Substitutions in a nanobody against a Shewanella DUF6559 protein

The target is a DUF6559 family protein from Shewanella, with the sequence: YMYMEGTTMLVRMMKNRAIKAFAKKLPKFLVVSWGSSDEYSPGQVNKAIAETGCNAAYVHYAYAMFCSEDRFNEVCNADYAELKGEIGDLCFGGNSSFSSSDFSVSTDSHSFGDSGYTD

The starting nanobody, numbered sequentially like the target, is: QVQLVESGGGLVQPGGSLRLSCVASGFTVSTSNVNWFRQAPGKEREFVAGVVKRSGIPYYADSVKGRFTVSRDDAKNTVYLQMNSLKPEDTGVYYCKRSASGPDGNLWGQGTQVTVSS

Structure prediction before any mutation:
């Protein structure tokens, strides 16, 4: 696939923003709705996206972040390992072996990955 | 084998306090997602509070935030729920649950009754 340089940067920016928003907003909703867990169902992820106002166009990344591989493959054609790699590069310094519970970290309001500490 | 046992429930007046314990056997609580749920008569089980595995970051349902404190004692392999300023709507059976991946990942305790009544 050949992209114009500006188009490639825009697509990457929109994707990265969506992944960061999922990492910031979804963990708290998922935990307070269904408890802390290593995985959630696609239906639970869909509800979390809808309730937090995250961008559903990138839902396949949210499935890779919060669902098991088996559940991901039931609802999504994308390459699970590839998406885990992209999320790992963006969120975990290249570590793609994370689980949903790894997005539940204590950070200040200006940090990536705020999980459930709210006032 | 693998087991969660809740205790510490009872009858208490509004405004009172209780401390629930969830003792784990056959696995280590510090490497598990352990959550408290409750079920009032005629209602579905609802999340109350929980701790994230390893980090121990606590989460609370809005209805209990500021009144309940969840904690984990790794040496005793136990998760506690300190319930203060209890209200009649806190009445129900309180369960602890381990939530993890795989067919054997989810485990419920037997529950402990909490009744808040004047």

All structures and binding outcomes described here are computed rather than measured.

(1) Relative to the starting design, the first reference, N33S+V52H+K53Q+A100H makes the nanobody a far poorer predicted binder. In the reference, N33 in CDR1 hydrogen-bonds to target D38, and K53 in CDR2 forms a salt bridge with the same carboxylate. The variant cannot be placed reliably on the target. Loss of the lysine's charge may contribute, but no substitution is isolated.

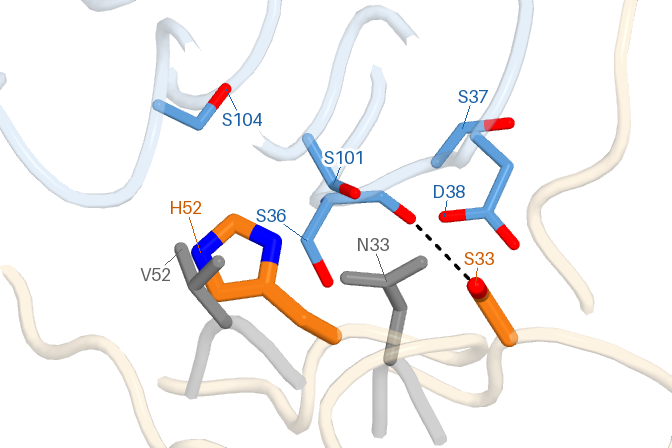
V52H and N33S near target S36, S37, D38, S101 and S104, with old side chains gray, new ones orange and target residues blue. Here and below, any dashes link polar atoms that lie close in one sampled model; the text follows the consensus of the predictions, so the two can differ.

(2) After N33Q+V52Y, the modelled interface is far less stable. Binder N33 originally rests against target S36 and S37, and V52 against target S101 and S104. Both replacements are larger and could crowd these serines, although no dependable binding geometry emerges to confirm this.

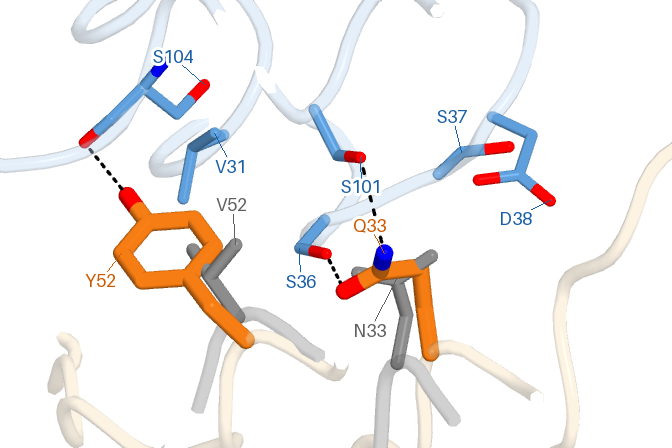
N33Q+V52Y with target V31, S36, S37, D38, S101 and S104.

(3) With I57F+P58I, the binder is predicted to grip the target better. The binder shifts, and CDR2 position 57 exchanges contact with target V105 for packing against S104. Binder I58 grazes target G116, Y117 and T118, where proline had no lasting contact. Removing proline may let the backbone adjust, but this cannot be separated from the effect of the new ring. The variant becomes the reference.

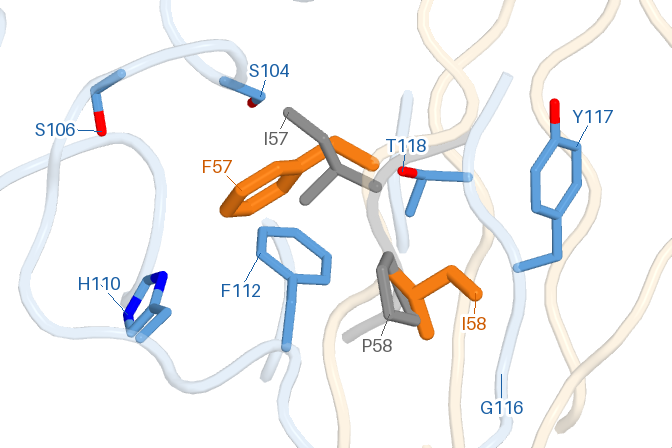
I57F+P58I with target residues including S104, G116, Y117 and T118.

(4) When N33H+S99D is introduced, predicted affinity holds. Binder H33 hydrogen-bonds to target S36 and to the side chain and backbone of D38, suggesting that histidine can fill asparagine's polar role. In CDR3, D99 lies against target S37 as serine did. The binder moves, however, and its S101 loses a hydrogen bond to target E39. Gains and losses may cancel, and neither substitution is kept.

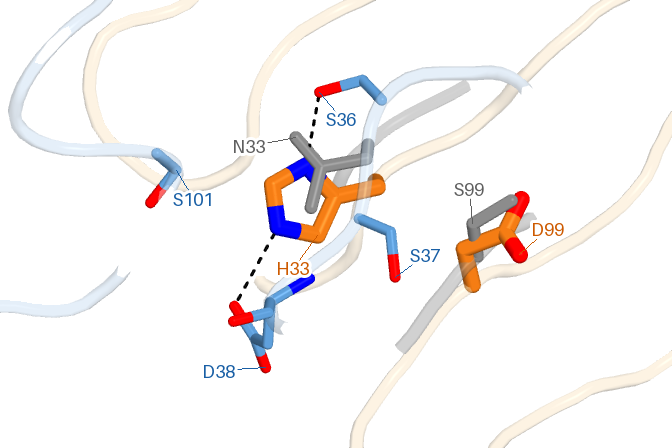
N33H+S99D with target S36, S37, D38 and S101.

(5) Compared with the reference, N33T+S55A yields a much poorer predicted binder. Binder N33 had bonded to target D38, and S55 in CDR2 had touched target V105. The variant has no trustworthy placement. Threonine branches close to the backbone and may not reproduce the amide's reach, though S55A could also contribute.

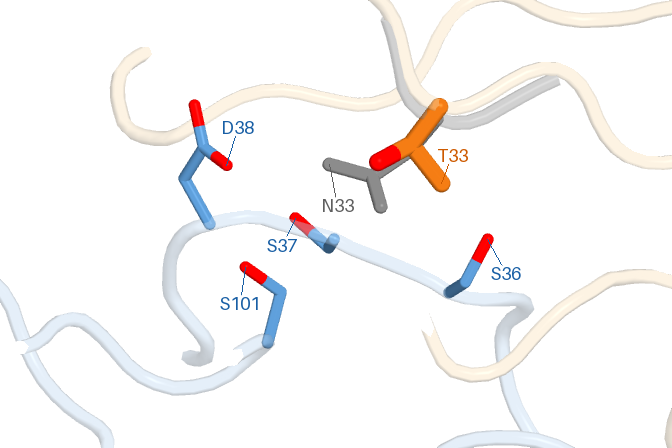
N33T, overlaid on the earlier pose, with target S36, S37, D38 and S101.

(6) The computed interface after V34Q+R54N+F57S+N106D is plausibly more stable. Binder S57 only skims target S104 to S106, Q34 now brushes target S36, and binder positions 54 and 106 remain without steady contacts. As the binder resettles, Y59 and S99 gain hydrogen bonds to the backbones of target S104 and S36, respectively, while the bond to target E39 is lost. The benefit may therefore be indirect. All these substitutions are carried forward.

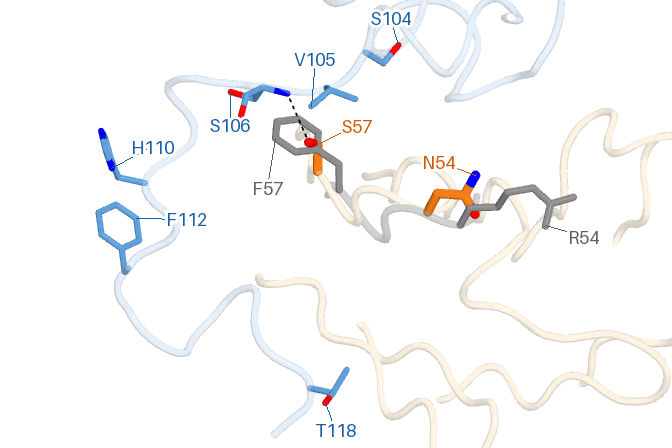
F57S and R54N with target S104, V105, S106, H110, F112 and T118.

(7) With N33R+K53R+S55M+A100N, the expected grip is far worse. In the reference, binder N33 and K53 converge on target D38, and A100 lies against target E39. Arginine might seem suited to this acidic patch, yet no reliable complex results. Fit may matter more than added charge, since every replacement is bulkier.

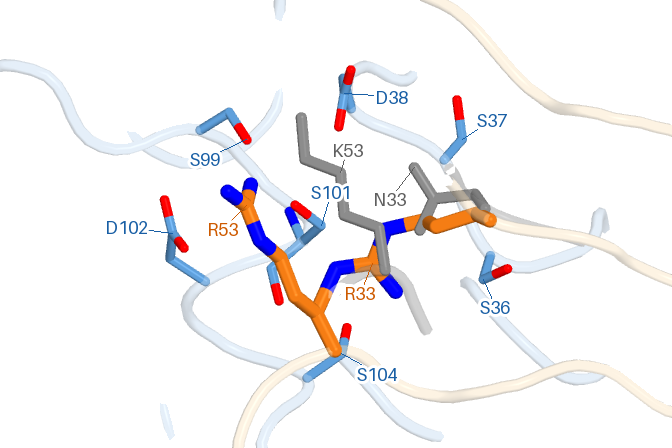
N33R and K53R, overlaid on the earlier pose, with target residues including S36, S37 and D38.

(8) When Y59H+P103R enters the binder, predicted affinity rises. In CDR2, Y59 had packed against target K28, V31, V32 and S104 and bonded to the S104 backbone. The smaller H59 sits against target V31 and V105 and hydrogen-bonds to S36. The binder shifts, losing the bond from its V51 backbone to target S36, while N33 gains bonds to target S37 and the D38 backbone. Histidine may allow closer seating on this loop, although an indirect effect of R103, which has no steady contact, cannot be excluded. This variant is the new reference.

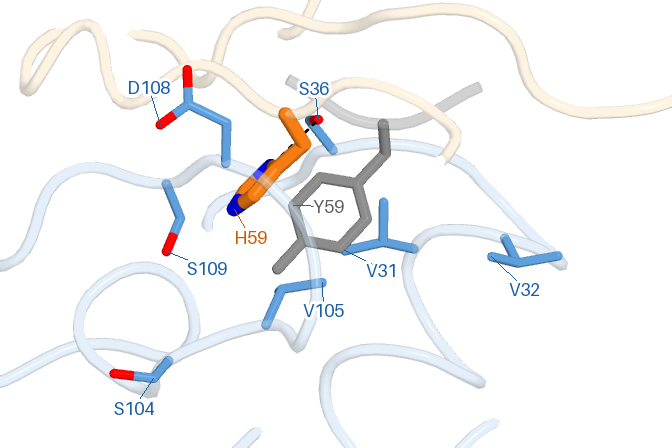
Y59H with target V31, V32, S36, S104, V105, D108 and S109.

(9) Against this reference, H59Y+S99V makes the nanobody a far poorer predicted binder. The restored tyrosine touches target V31 and S104 but lacks the bond to S36. Binder S99, which now bonds to the backbone of target W34, gives way to a valine that merely rests on target G35. Binder N33 also loses the target D38 backbone, so weaker polar anchoring is a likely explanation.

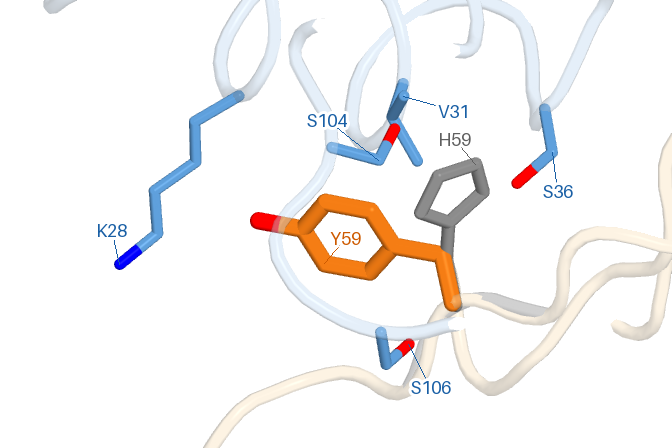
H59Y, with the old binder overlaid on the new pose, near target K28, V31, S36, S104 and S106.

(10) After G50Q+K53H+S57D+S99L, the interface is predicted to be much less stable. No credible pose is available, so the causes are conjectural. Mostly neutral histidine would weaken the salt bridge to target D38, leucine's side chain cannot hydrogen-bond to target W34, and glutamine adds bulk where binder G50 lay close to target S36.

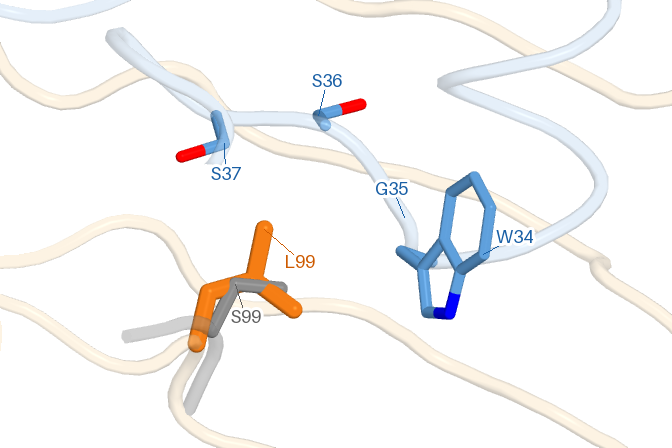
S99L, overlaid on the earlier pose, with target W34, G35, S36 and S37.

(11) With I58Q+S101Y, the modelled binder grips the target worse. Binder S101 in CDR3 had hydrogen-bonded to target D38 and E39, whereas tyrosine only leans against E39. The bond from the binder's G102 backbone to E39 also disappears, as does the faint contact of binder position 58 with target H110. A compact hydroxyl seems to suit these carboxylates better than one carried on a ring.

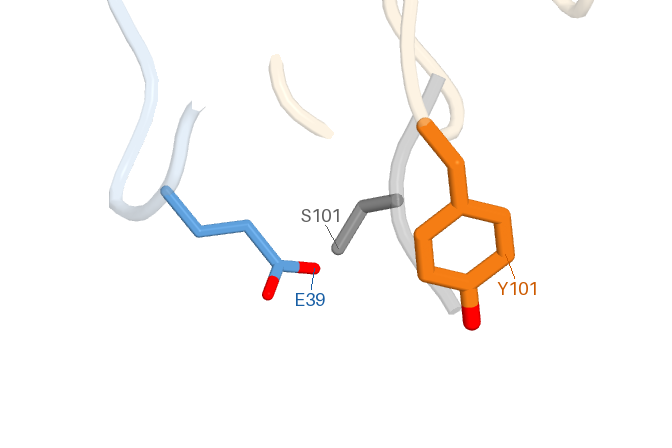
S101Y, with the old binder overlaid on the new pose, near target E39.

(12) On introducing V51T+H59S+S99L+G102F, computed affinity falls sharply. Binder T51 grazes target S36 as valine did, but S59 scarcely reaches target V31 and S36, and L99 trades the bond to target W34 for packing against G35 and S37. Binder F102 meets target D70 and R71, while CDR3 loses its bonds to target D38 and E39. The new contacts apparently do not compensate for those surrendered along the loop.

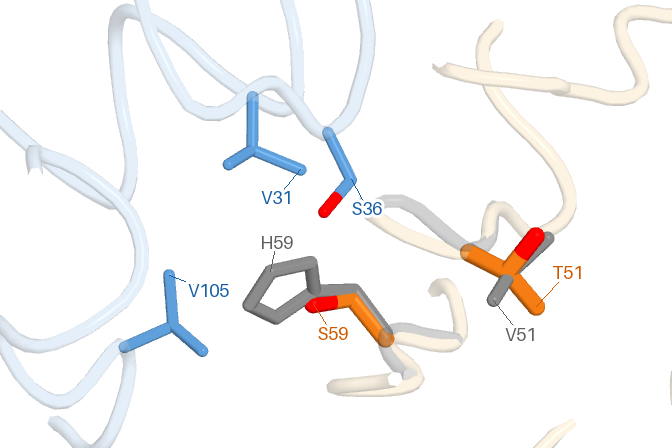
H59S and V51T, with the old binder overlaid on the new pose, near target V31, S36 and V105.

(13) Relative to the reference, N33Q+N35D gives a far weaker predicted binder. Binder N33 had bonded to target S37 and D38, and its CDR1 neighbour N35 to the backbone of target S36. The variant's placement is uncertain. Glutamine may overshoot the original amide position, and aspartate removes a hydrogen-bond donor while adding negative charge near an acidic loop.

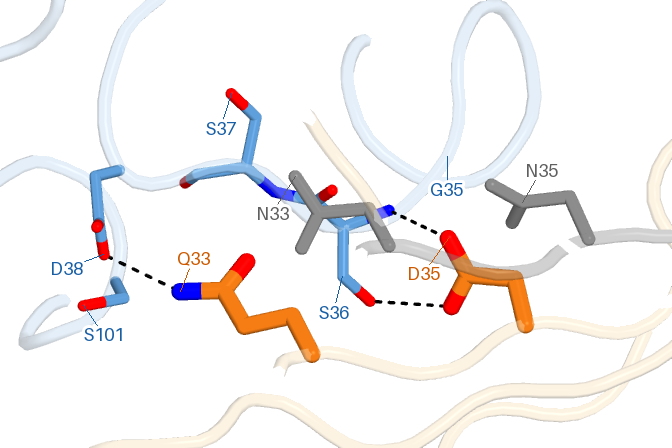
N33Q+N35D with target G35, S36, S37, D38 and S101.

(14) The modelled interface after S55Y+S101K is far less stable. Binder Y55 only brushes target F112. Despite its complementary charge, K101 simply lies against target D38, without serine's hydrogen bonds to D38 and E39. The binder moves, and N33 loses its bonds to target S37 and the D38 backbone, which suggests that a long side chain fits poorly at position 101.

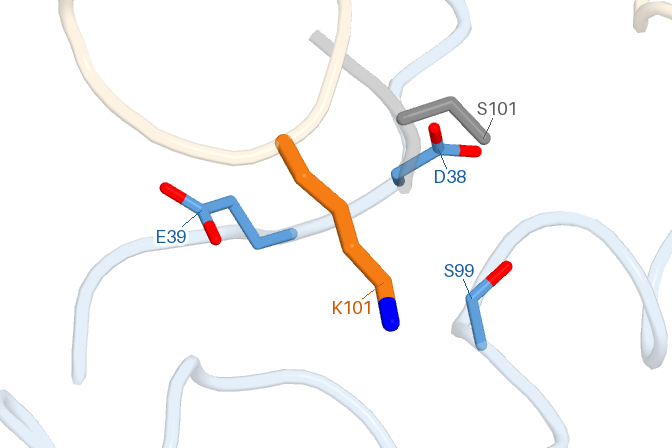
S101K, with the old binder overlaid on the new pose, near target D38, E39 and S99.

(15) With S57T+S99E, the binder is expected to hold the target less well. Binder position 57 stays in marginal contact with target S101, while E99 bonds to target S37 instead of the W34 backbone. Target D38 gains hydrogen bonds from binder N54 but loses those from N33, along with packing by K53. With both gains and losses, the contacts do not clearly explain the decline.

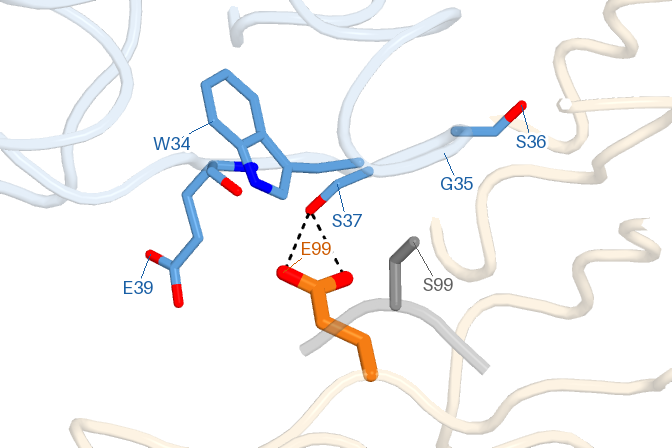
S99E with target W34, G35, S36, S37 and E39.

(16) When N33D+N35M+G50A+V51A is introduced, predicted affinity drops steeply. Binder G50 and V51 had only skimmed target S36, whereas N33 and N35 were hydrogen-bonded to the loop. No dependable structure results, but D33 would plausibly repel target D38, and methionine cannot replace the amide's bond to the target S36 backbone.

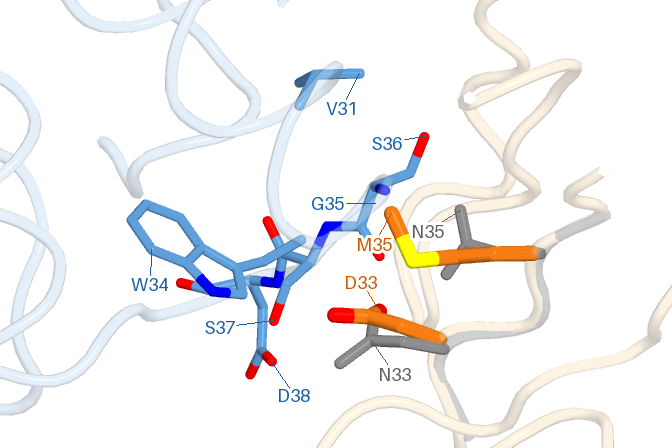
N33D and N35M, overlaid on the earlier pose, with target V31 and W34 to D38.

The best design is variant 8, which carries V34Q+R54N+I57S+P58I+Y59H+P103R+N106D relative to the start and is predicted to bind far better, with a confidently modelled interface. Its sequence is: QVQLVESGGGLVQPGGSLRLSCVASGFTVSTSNQNWFRQAPGKEREFVAGVVKNSGSIHYADSVKGRFTVSRDDAKNTVYLQMNSLKPEDTGVYYCKRSASGRDGDLWGQGTQVTVSS

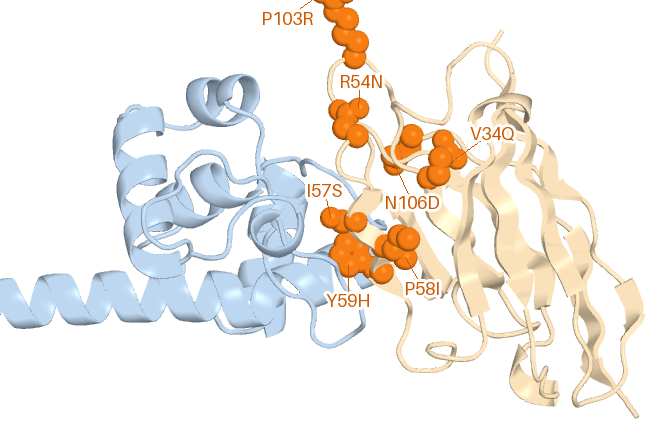
The final complex, with the target pale blue, the binder pale orange and side chains that differ from the start as orange spheres.

The predictions favor a binder that meets target W34 to E39 with compact polar side chains. Binder N33 bonds to target S37 and D38, N35 to the target S36 backbone, and K97 and S99 to the target W34 backbone. Binder K53 supplies a positive charge for target D38, while binder S101 and the G102 backbone engage target E39. Alongside this network, the framework aromatics F37 and F47 cover target V31, V32, W34 and G35, and binder D62 pairs with target K28. At binder position 59, histidine appears preferable, combining packing against target V31 and V105 with a bond to S36.

Because substitutions always come in groups, preferences at single positions remain inferences. The predictions disfavor variants that replace binder N35 or K53, enlarge S101, or put valine, leucine or glutamate at position 99. At position 33, only the histidine variant matches its reference. Above all, they favor preserving the hydrogen bonds to the target loop over adding bulk or charge around it.